User: Which surface does this 92-residue minibinder cover on its target, the FKBP-type PPIase domain of trigger factor from Chloroherpeton thalassium?

Target: TDIVIGDVQKLDADGTAIVGERQENQSFRLEYMKDDSPFFTALNGVNKGEERRVEVEVKEEDVPEENKKQTFLISVKEIKRMELP

Starting binder: NSLPEHQRFFNFKGTTRPSIWLMERLIEEMLDVVLGRYPDNKEIKRLSKETKKVLAKAKKAHKKGESQDILLMYVDEINYLLVDIEYIVHHQ

Predicted complex (target, then binder):
Amino acid sequence: TDIVIGDVQKLDADGTAIVGERQENQSFRLEYMKDDSPFFTALNGVNKGEERRVEVEVKEEDVPEENKKQTFLISVKEIKRMELP
Amino acid sequence: NSLPEHQRFFNFKGTTRPSIWLMERLIEEMLDVVLGRYPDNKEIKRLSKETKKVLAKAKKAHKKGESQDILLMYVDEINYLLVDIEYIVHHQ
Repeated sequence: TDIVIGDVQKLDADGTAIVGERQENQSFRLEYMKDDSPFFTALNGVNKGEERRVEVEVKEEDVPEENKKQTFLISVKEIKRMELP
Repeated sequence: NSLPEHQRFFNFKGTTRPSIWLMERLIEEMLDVVLGRYPDNKEIKRLSKETKKVLAKAKKAHKKGESQDILLMYVDEINYLLVDIEYIVHHQ
């Protein structure tokens, strides 16, 4: 089971980094993702140093339509392989 | 109450600015998987419900434009809850 550790940068609709909207050293444990997860799809098989874009759909009804798609750039810093005994 | 890094599901601490929608999606997927694996574990259910409650507060604060410090307060609370869930899962 892989754990991907990366920096997450929120992007605007044009793909430009939104200043100050960054999460460093975020872990993504692939074992705890659904098979159809956009995180699993983007990160499965990824290598250190690679970047992946992930879109998250906001399901809240009171969020404006232009904000219902949130796009993040994940810059992979480390991959940890978890072996079970 | 700190687990070794290799036992952690997520790491939401140390962020300069949390993304609430990213965090929500990751947590909801993890909770769905964990609850599916341990459907009869009452403590996991209780902690999952509490985690979703704090997430709802964080989402409300985000929508109101609350400060980064307030959002980080909710992130810290969520991290404590996740550590508790992770501990139970690793000791099943």

Model: It covers a patch of aromatic and aliphatic side chains bordered by charged loops. The binder's first helix lies across the patch, its N-terminal loop follows a target strand, and its second helix reaches an acidic loop. Every structure and every effect on binding described here is a computer prediction, with nothing measured.

User: With the starting binder as the reference, what comes of Trp21 to Ile plus Arg25 to Ala?

Model: Both sit in the first helix, where Trp21 touches target Val58, Glu60, Val63 and Gln70, and Arg25 meets target Pro38, Phe39 and Val56. The pair ranks about level with the reference. Ile21 settles against target Val56, Val58, Gln70 and Phe72, while Ala25 keeps only Phe39. The new hydrophobic contacts may offset those lost.

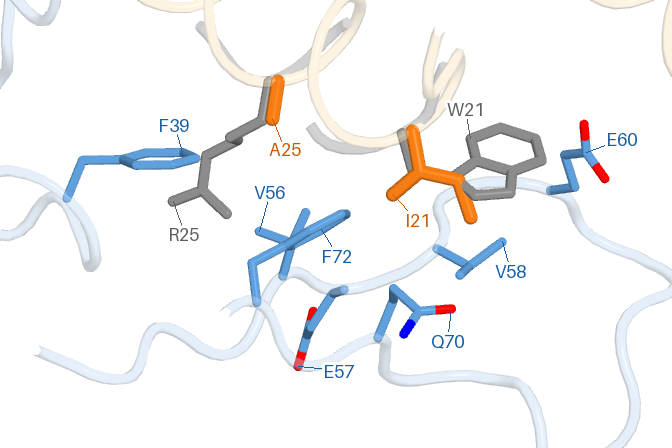
Trp21 to Ile and Arg25 to Ala, with old side chains gray, new ones orange, and target residues including Phe39, Val58 and Phe72 blue. Dashes in these pictures mark polar contacts in a single prediction; the text follows the consensus of the predictions, so the two can differ.

User: What about Arg17 to Thr in the binder's loop?

Model: Arg17 only grazes target Gly20, Arg22 and Gln23. The ranking is essentially unchanged. Thr17 just brushes target Glu21, suggesting that neither side chain contributes much.

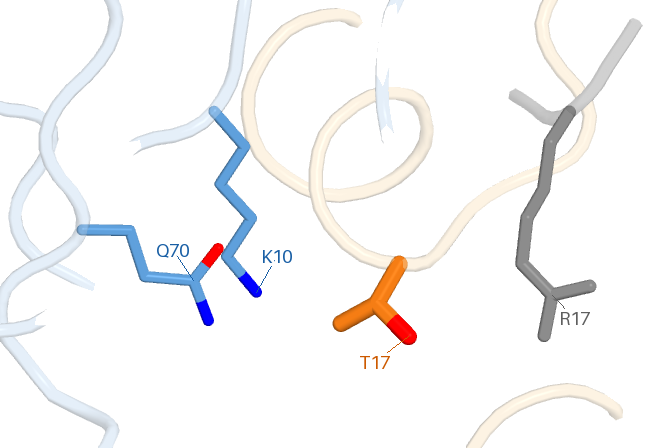
Arg17 to Thr, with the old binder superimposed on the new pose and target Lys10 and Gln70 drawn.

User: And Thr15 to Val together with Glu29 to Asp?

Model: Loop residue Thr15 touches target Gln23. Glu29, in the first helix, lies against target Lys34 and Ser37 and hydrogen-bonds to the serine. This trial scores on a par with the reference. Val15 keeps Gln23, while Asp29 keeps Lys34 but loses Ser37. Retaining a negative charge beside the lysine may be enough here.

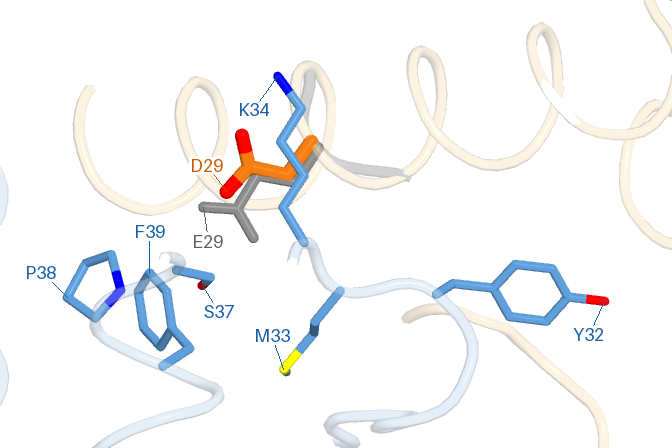
Glu29 to Asp, shown with target Lys34 and Ser37.

User: How does Glu5 to Ser fare with Arg25 to Ala?

Model: Glu5, in the binder's loop, forms a salt bridge with target Lys80, and Arg25 rests on target Pro38, Phe39 and Val56. The variant ranks about the same. Ser5 has no lasting contact, while Ala25 still reaches Phe39 and Val56. Both the bridge and the arginine's long side chain appear dispensable.

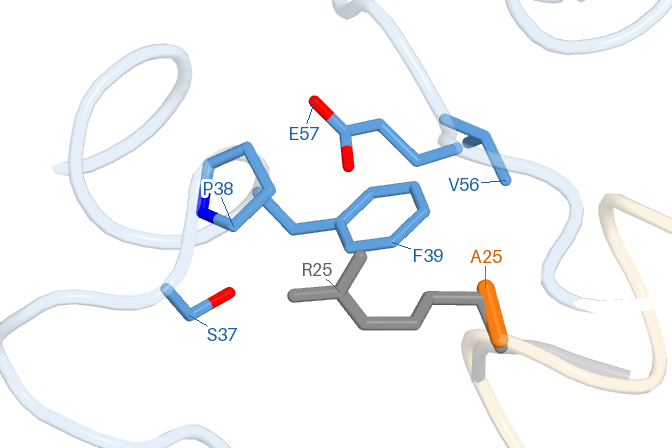
Arg25 to Ala, shown with target Pro38, Phe39 and Val56.

User: What happens with Leu26 to Ile and Lys63 to Tyr?

Model: Leu26, in the first helix, sits against target Phe28 and Phe39. Lys63, in the second, forms salt bridges with target Glu60 and Asp62. Together the swaps rank worse. Ile26 keeps both phenylalanines, but Tyr63 hardly reaches Glu60. Losing the charge pairs is the likelier cause, though the isoleucine's different branching could also matter.

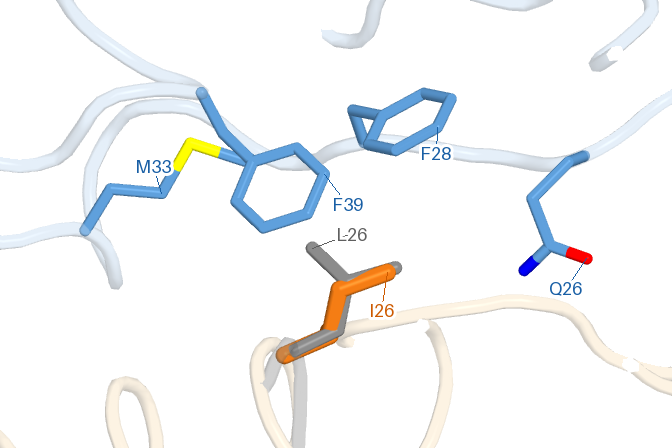
Leu26 to Ile, shown with target Phe28 and Phe39.

User: How about Phe10 to His with Trp21 to Tyr?

Model: Loop residue Phe10 skims target Gln26 and Ser27, while Trp21 spans target Val58, Glu60, Val63 and Gln70. The result is roughly a tie. His10 meets target Phe28, Arg29 and Met33 and hydrogen-bonds to that arginine's backbone, whereas Tyr21 retains only Val58 and Glu60. A gain at one site may balance a loss at the other.

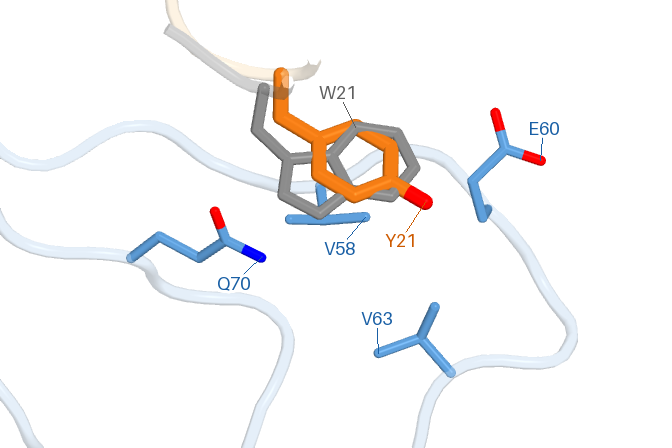
Trp21 to Tyr, shown with target Val58, Glu60, Val63 and Gln70.

User: What does Glu29 to Arg do alone?

Model: Binder Glu29 touches target Lys34 and hydrogen-bonds to target Ser37. The swap scores far below the reference. No reliable bound arrangement is predicted, so there are no new contacts to read. Plausibly, a long, positive side chain is repelled by Lys34.

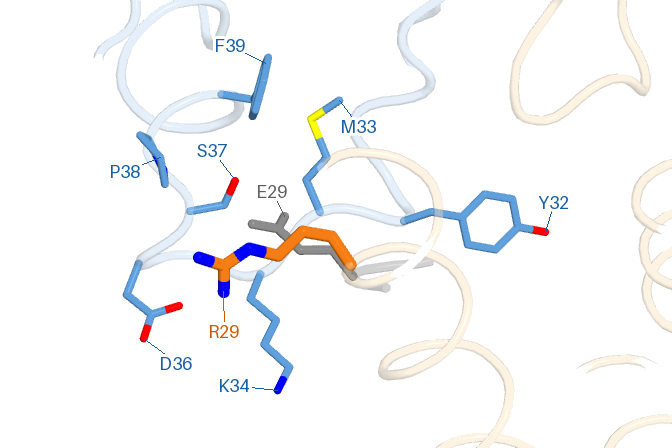
Glu29 to Arg, shown with target Lys34, Asp36 and Ser37.

User: And Arg25 to Val with Met30 to Leu, both in the first helix?

Model: Arg25 contacts target Pro38, Phe39 and Val56, and Met30 leans on target Tyr32. This variant ranks worse. Val25 keeps Phe39 and Val56, and Leu30 keeps Tyr32, but binder Ser19 loses target Gln23 and Phe72. Valine's poor fit to helices or leucine's less adaptable shape might shift the binder, and this trial cannot separate the two.

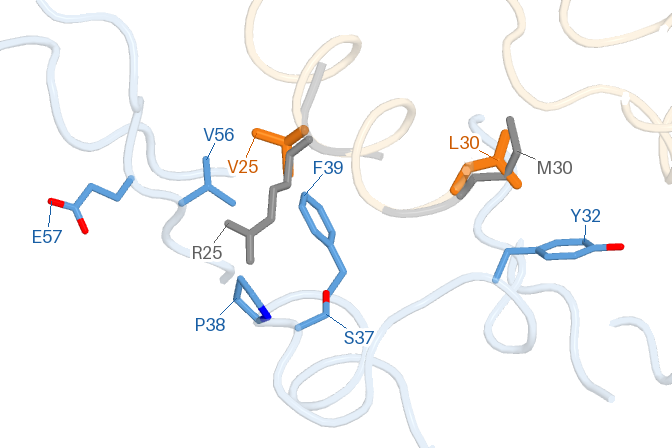
Arg25 to Val and Met30 to Leu, shown with target Tyr32, Phe39 and Val56.

User: What of Arg25 to His plus Lys59 to Asn?

Model: Arg25 covers target Pro38, Phe39 and Val56, while binder Lys59, in the second helix, makes a salt bridge with target Glu60. The combination scores below the reference. His25 holds Phe39 and Val56, but Asn59 finds no stable partner. Since alanine is tolerated at position 25, the lost bridge is a reasonable suspect, although histidine may carry its own cost.

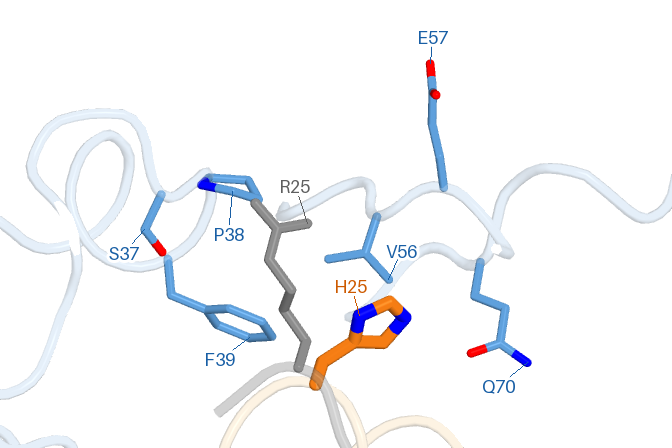
Arg25 to His, shown with target Pro38, Phe39 and Val56.

User: How do Arg17 to His and Trp21 to Phe compare?

Model: Arg17 lightly touches target Gly20, Arg22 and Gln23, and Trp21 lies on target Val58, Glu60, Val63 and Gln70. The pair ranks worse. His17 stays peripheral, Phe21 loses Val63, and binder Lys63 loses its bridge to Glu60. The smaller ring may support that acidic loop less well, but size alone cannot explain it, because the tyrosine and isoleucine variants hold level.

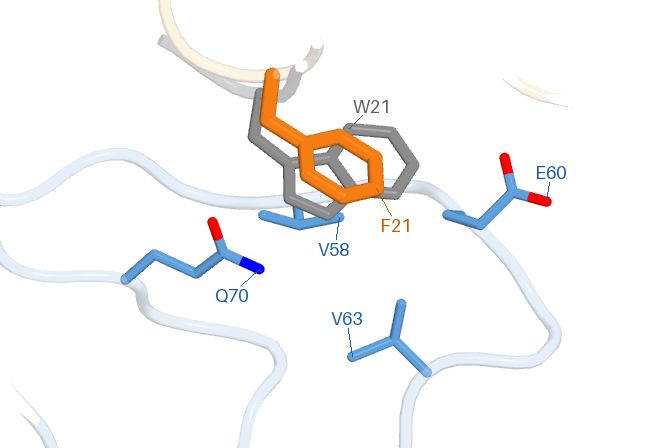
Trp21 to Phe, shown with target Val58, Glu60, Val63 and Gln70.

User: What about Arg17 to Tyr with Glu29 to Lys?

Model: Arg17 makes only glancing contact around target Arg22, while Glu29 engages target Lys34 and Ser37. This trial ranks far worse, and the prediction cannot place the binder with confidence. Its resemblance to the lone Glu29 to Arg swap points to positive charge at position 29, without clearing the tyrosine.

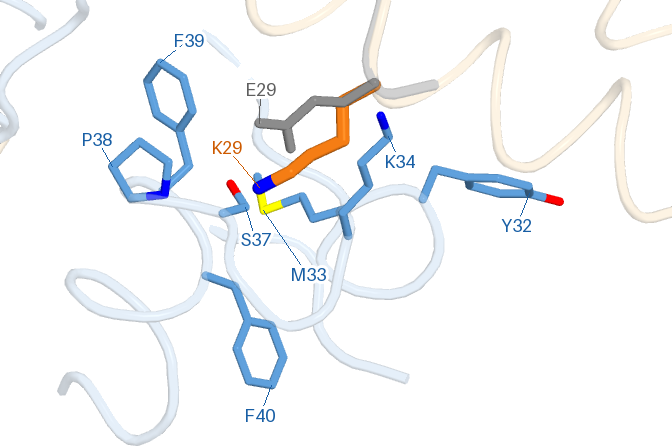
Glu29 to Lys, with the variant superimposed on the earlier design's pose and target Lys34 and Ser37 drawn.

User: And His6 to Glu with Lys52 to Gln?

Model: His6, in the binder's loop, brushes target Ile3, Arg29 and Met82. Lys52, in the second helix, has no persistent target contact. The variant scores above the reference and replaces it, so both swaps carry forward.

Glu6 only grazes target Arg29 and Lys80, and Gln52 still has no partner. Binder Phe9 gains contact with target Arg29 and a backbone hydrogen bond to target Gln26, while the bridge from binder Glu5 to Lys80 is among the losses. An acid near two basic residues may help seat the loop, but neither swap can be credited alone.

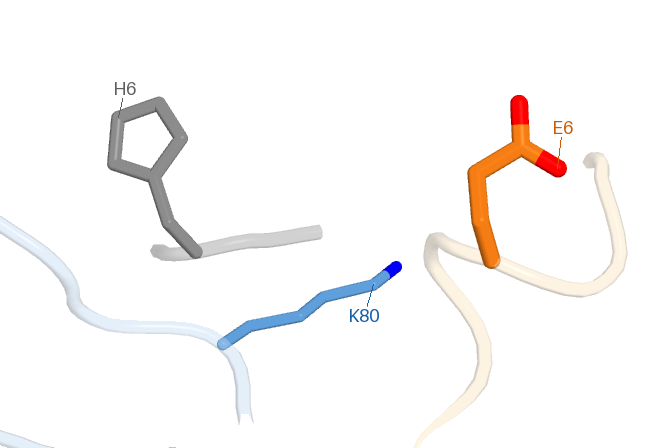
His6 to Glu, with the old binder superimposed on the new pose and target Lys80 drawn.

User: What does Glu29 to Asp do by itself on this reference?

Model: Here Glu29 hydrogen-bonds to target Ser37. The swap ranks better and is kept in the new reference. Asp29 preserves that bond, while binder Asn11 gains hydrogen bonds to target Asn25 and Gln26, and binder Phe9 loses its own to target Gln26 and Ser27. The shorter acid may allow a closer fit. Its earlier tie, alongside Thr15 to Val, suggests that the benefit depends on the surrounding sequence.

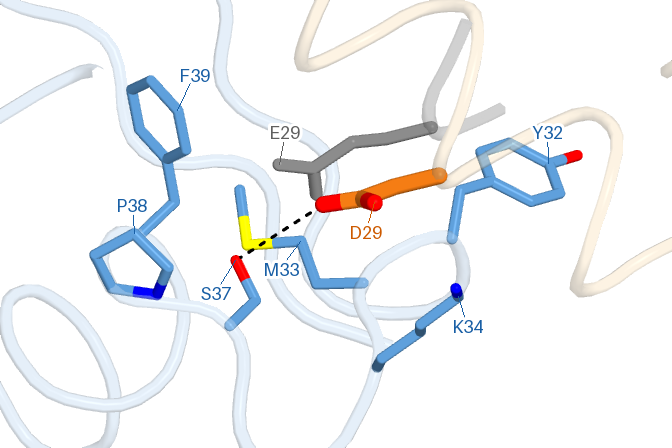
Glu29 to Asp, shown with target Lys34, Ser37 and Phe39.

User: How about Arg25 to Met with Val34 to Trp?

Model: Arg25 now touches target Phe39 and sits near the like charge of target Lys59. Val34, further along the first helix, meets target Tyr32. The pair scores far below the reference. Met25 reaches target Phe39 and Val56, and Trp34 stays on Tyr32, so the local contacts do not explain the drop. The bulky tryptophan may displace the binder, whose loop trades several contacts, but that swap is not isolated.

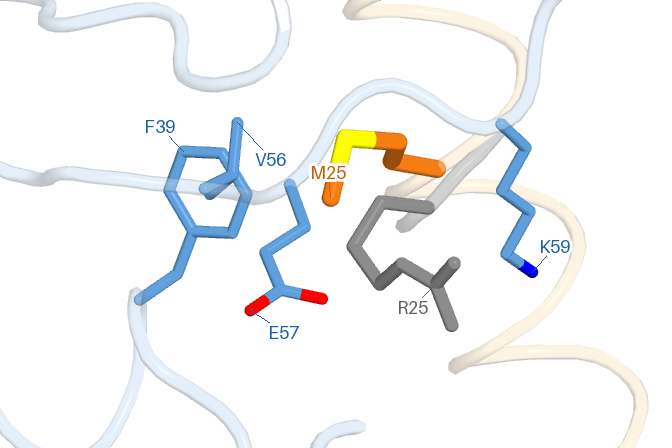
Arg25 to Met, shown with target Phe39, Val56 and Lys59.

User: And Trp21 to Ile on its own?

Model: In this reference, Trp21 rests against target Val58, Glu60 and Gln70. Isoleucine ranks far worse. It touches target Gln70 and Phe72 but leaves Val58 and Glu60, and binder Asn11 loses its bonds to target Asn25 and Gln26. The broad indole probably covers the acidic loop better. In the earlier tie, with Ala25 and the starting background, Ile21 also reaches Val56 and Val58, which may account for the difference.

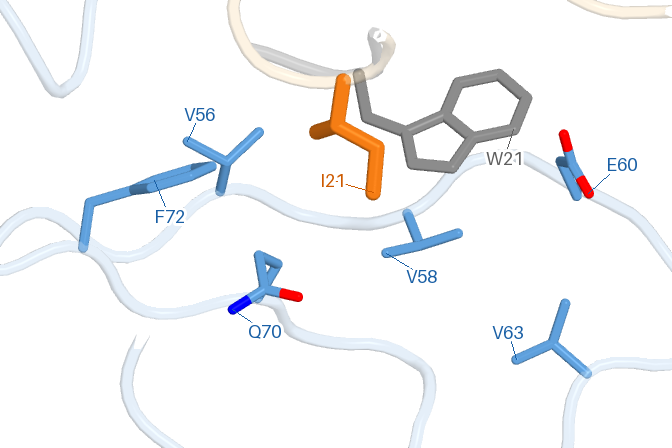
Trp21 to Ile, shown with target Val58, Glu60, Gln70 and Phe72.

User: What comes of Arg17 to Pro plus Asp29 to Ser?

Model: Arg17 now hydrogen-bonds through its backbone to target Gln23, and Asp29 bonds to target Ser37. This trial scores below the reference. Pro17 keeps the backbone bond, while Ser29 switches to the backbone of target Lys34. Removing the negative charge near that lysine may be the cost, though proline could also constrain the loop.

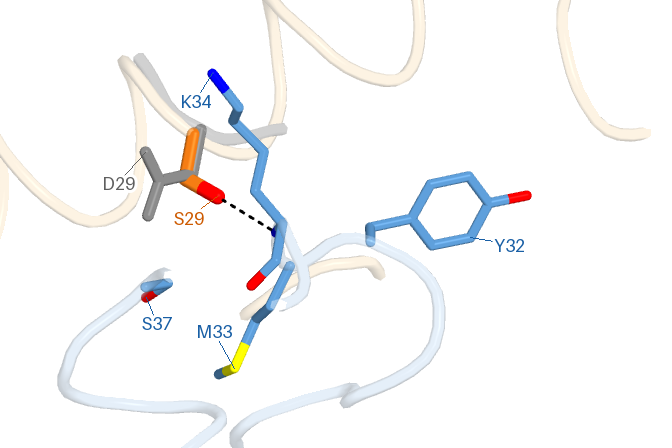
Asp29 to Ser, shown with target Lys34 and Ser37.

User: What about Leu22 to Val?

Model: Leu22, in the first helix, nestles against target Phe39 and Phe72. With valine the design ranks far worse. Val22 still touches both rings, but binder Phe12 and Thr16 lose target Gln23, and binder Glu86 loses its salt bridge with target Arg29. The shorter, beta-branched side chain probably fills the space less well and shifts the binder.

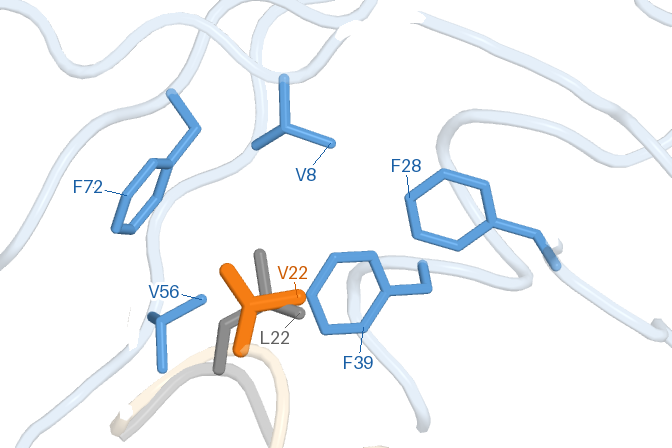
Leu22 to Val, shown with target Val8, Phe28, Phe39 and Phe72.

User: Which design is best overall?

Model: The one carrying His6 to Glu, Glu29 to Asp and Lys52 to Gln. It ranks far better than the start, and its interface is predicted with confidence.

Final binder: NSLPEEQRFFNFKGTTRPSIWLMERLIEDMLDVVLGRYPDNKEIKRLSKETQKVLAKAKKAHKKGESQDILLMYVDEINYLLVDIEYIVHHQ

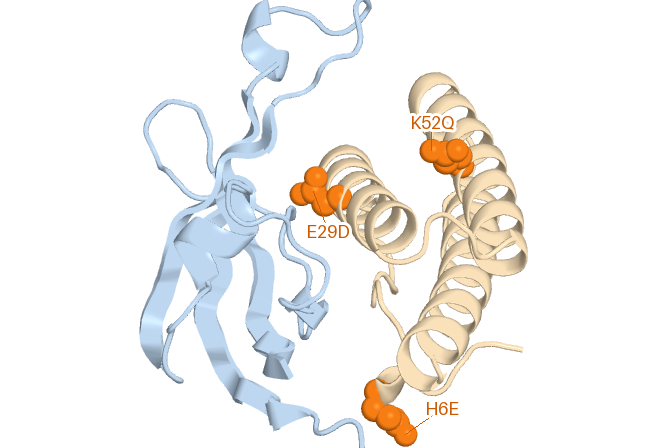
The final complex, with the target pale blue, the binder pale orange, and side chains that differ from the start as orange spheres.

User: So what does this target want from a binder?

Model: The predictions favor a helix with well-fitted hydrophobic side chains: Leu22 against target Phe39 and Phe72, Leu26 against target Phe28 and Phe39, and a broad Trp21 over target Val58, Glu60 and Gln70. Binder Met30, Val33 and Val34 gather around target Tyr32. Single swaps argue most clearly against shrinking positions 21 and 22 in the final design.

Around that patch, they favor complementary charge. Binder position 29 does best with an acid near target Lys34 and Ser37, preferably Asp in this background, and positive residues there fare very poorly. Paired swaps give less certain support to lysines at binder positions 59 and 63, facing target Glu60 and Asp62, to Glu6 alongside Gln52, and to avoiding bulk at position 34. In the starting background, binder position 17 tolerates Thr and position 25 tolerates Ala, although every variant with another replacement at either site ranks worse.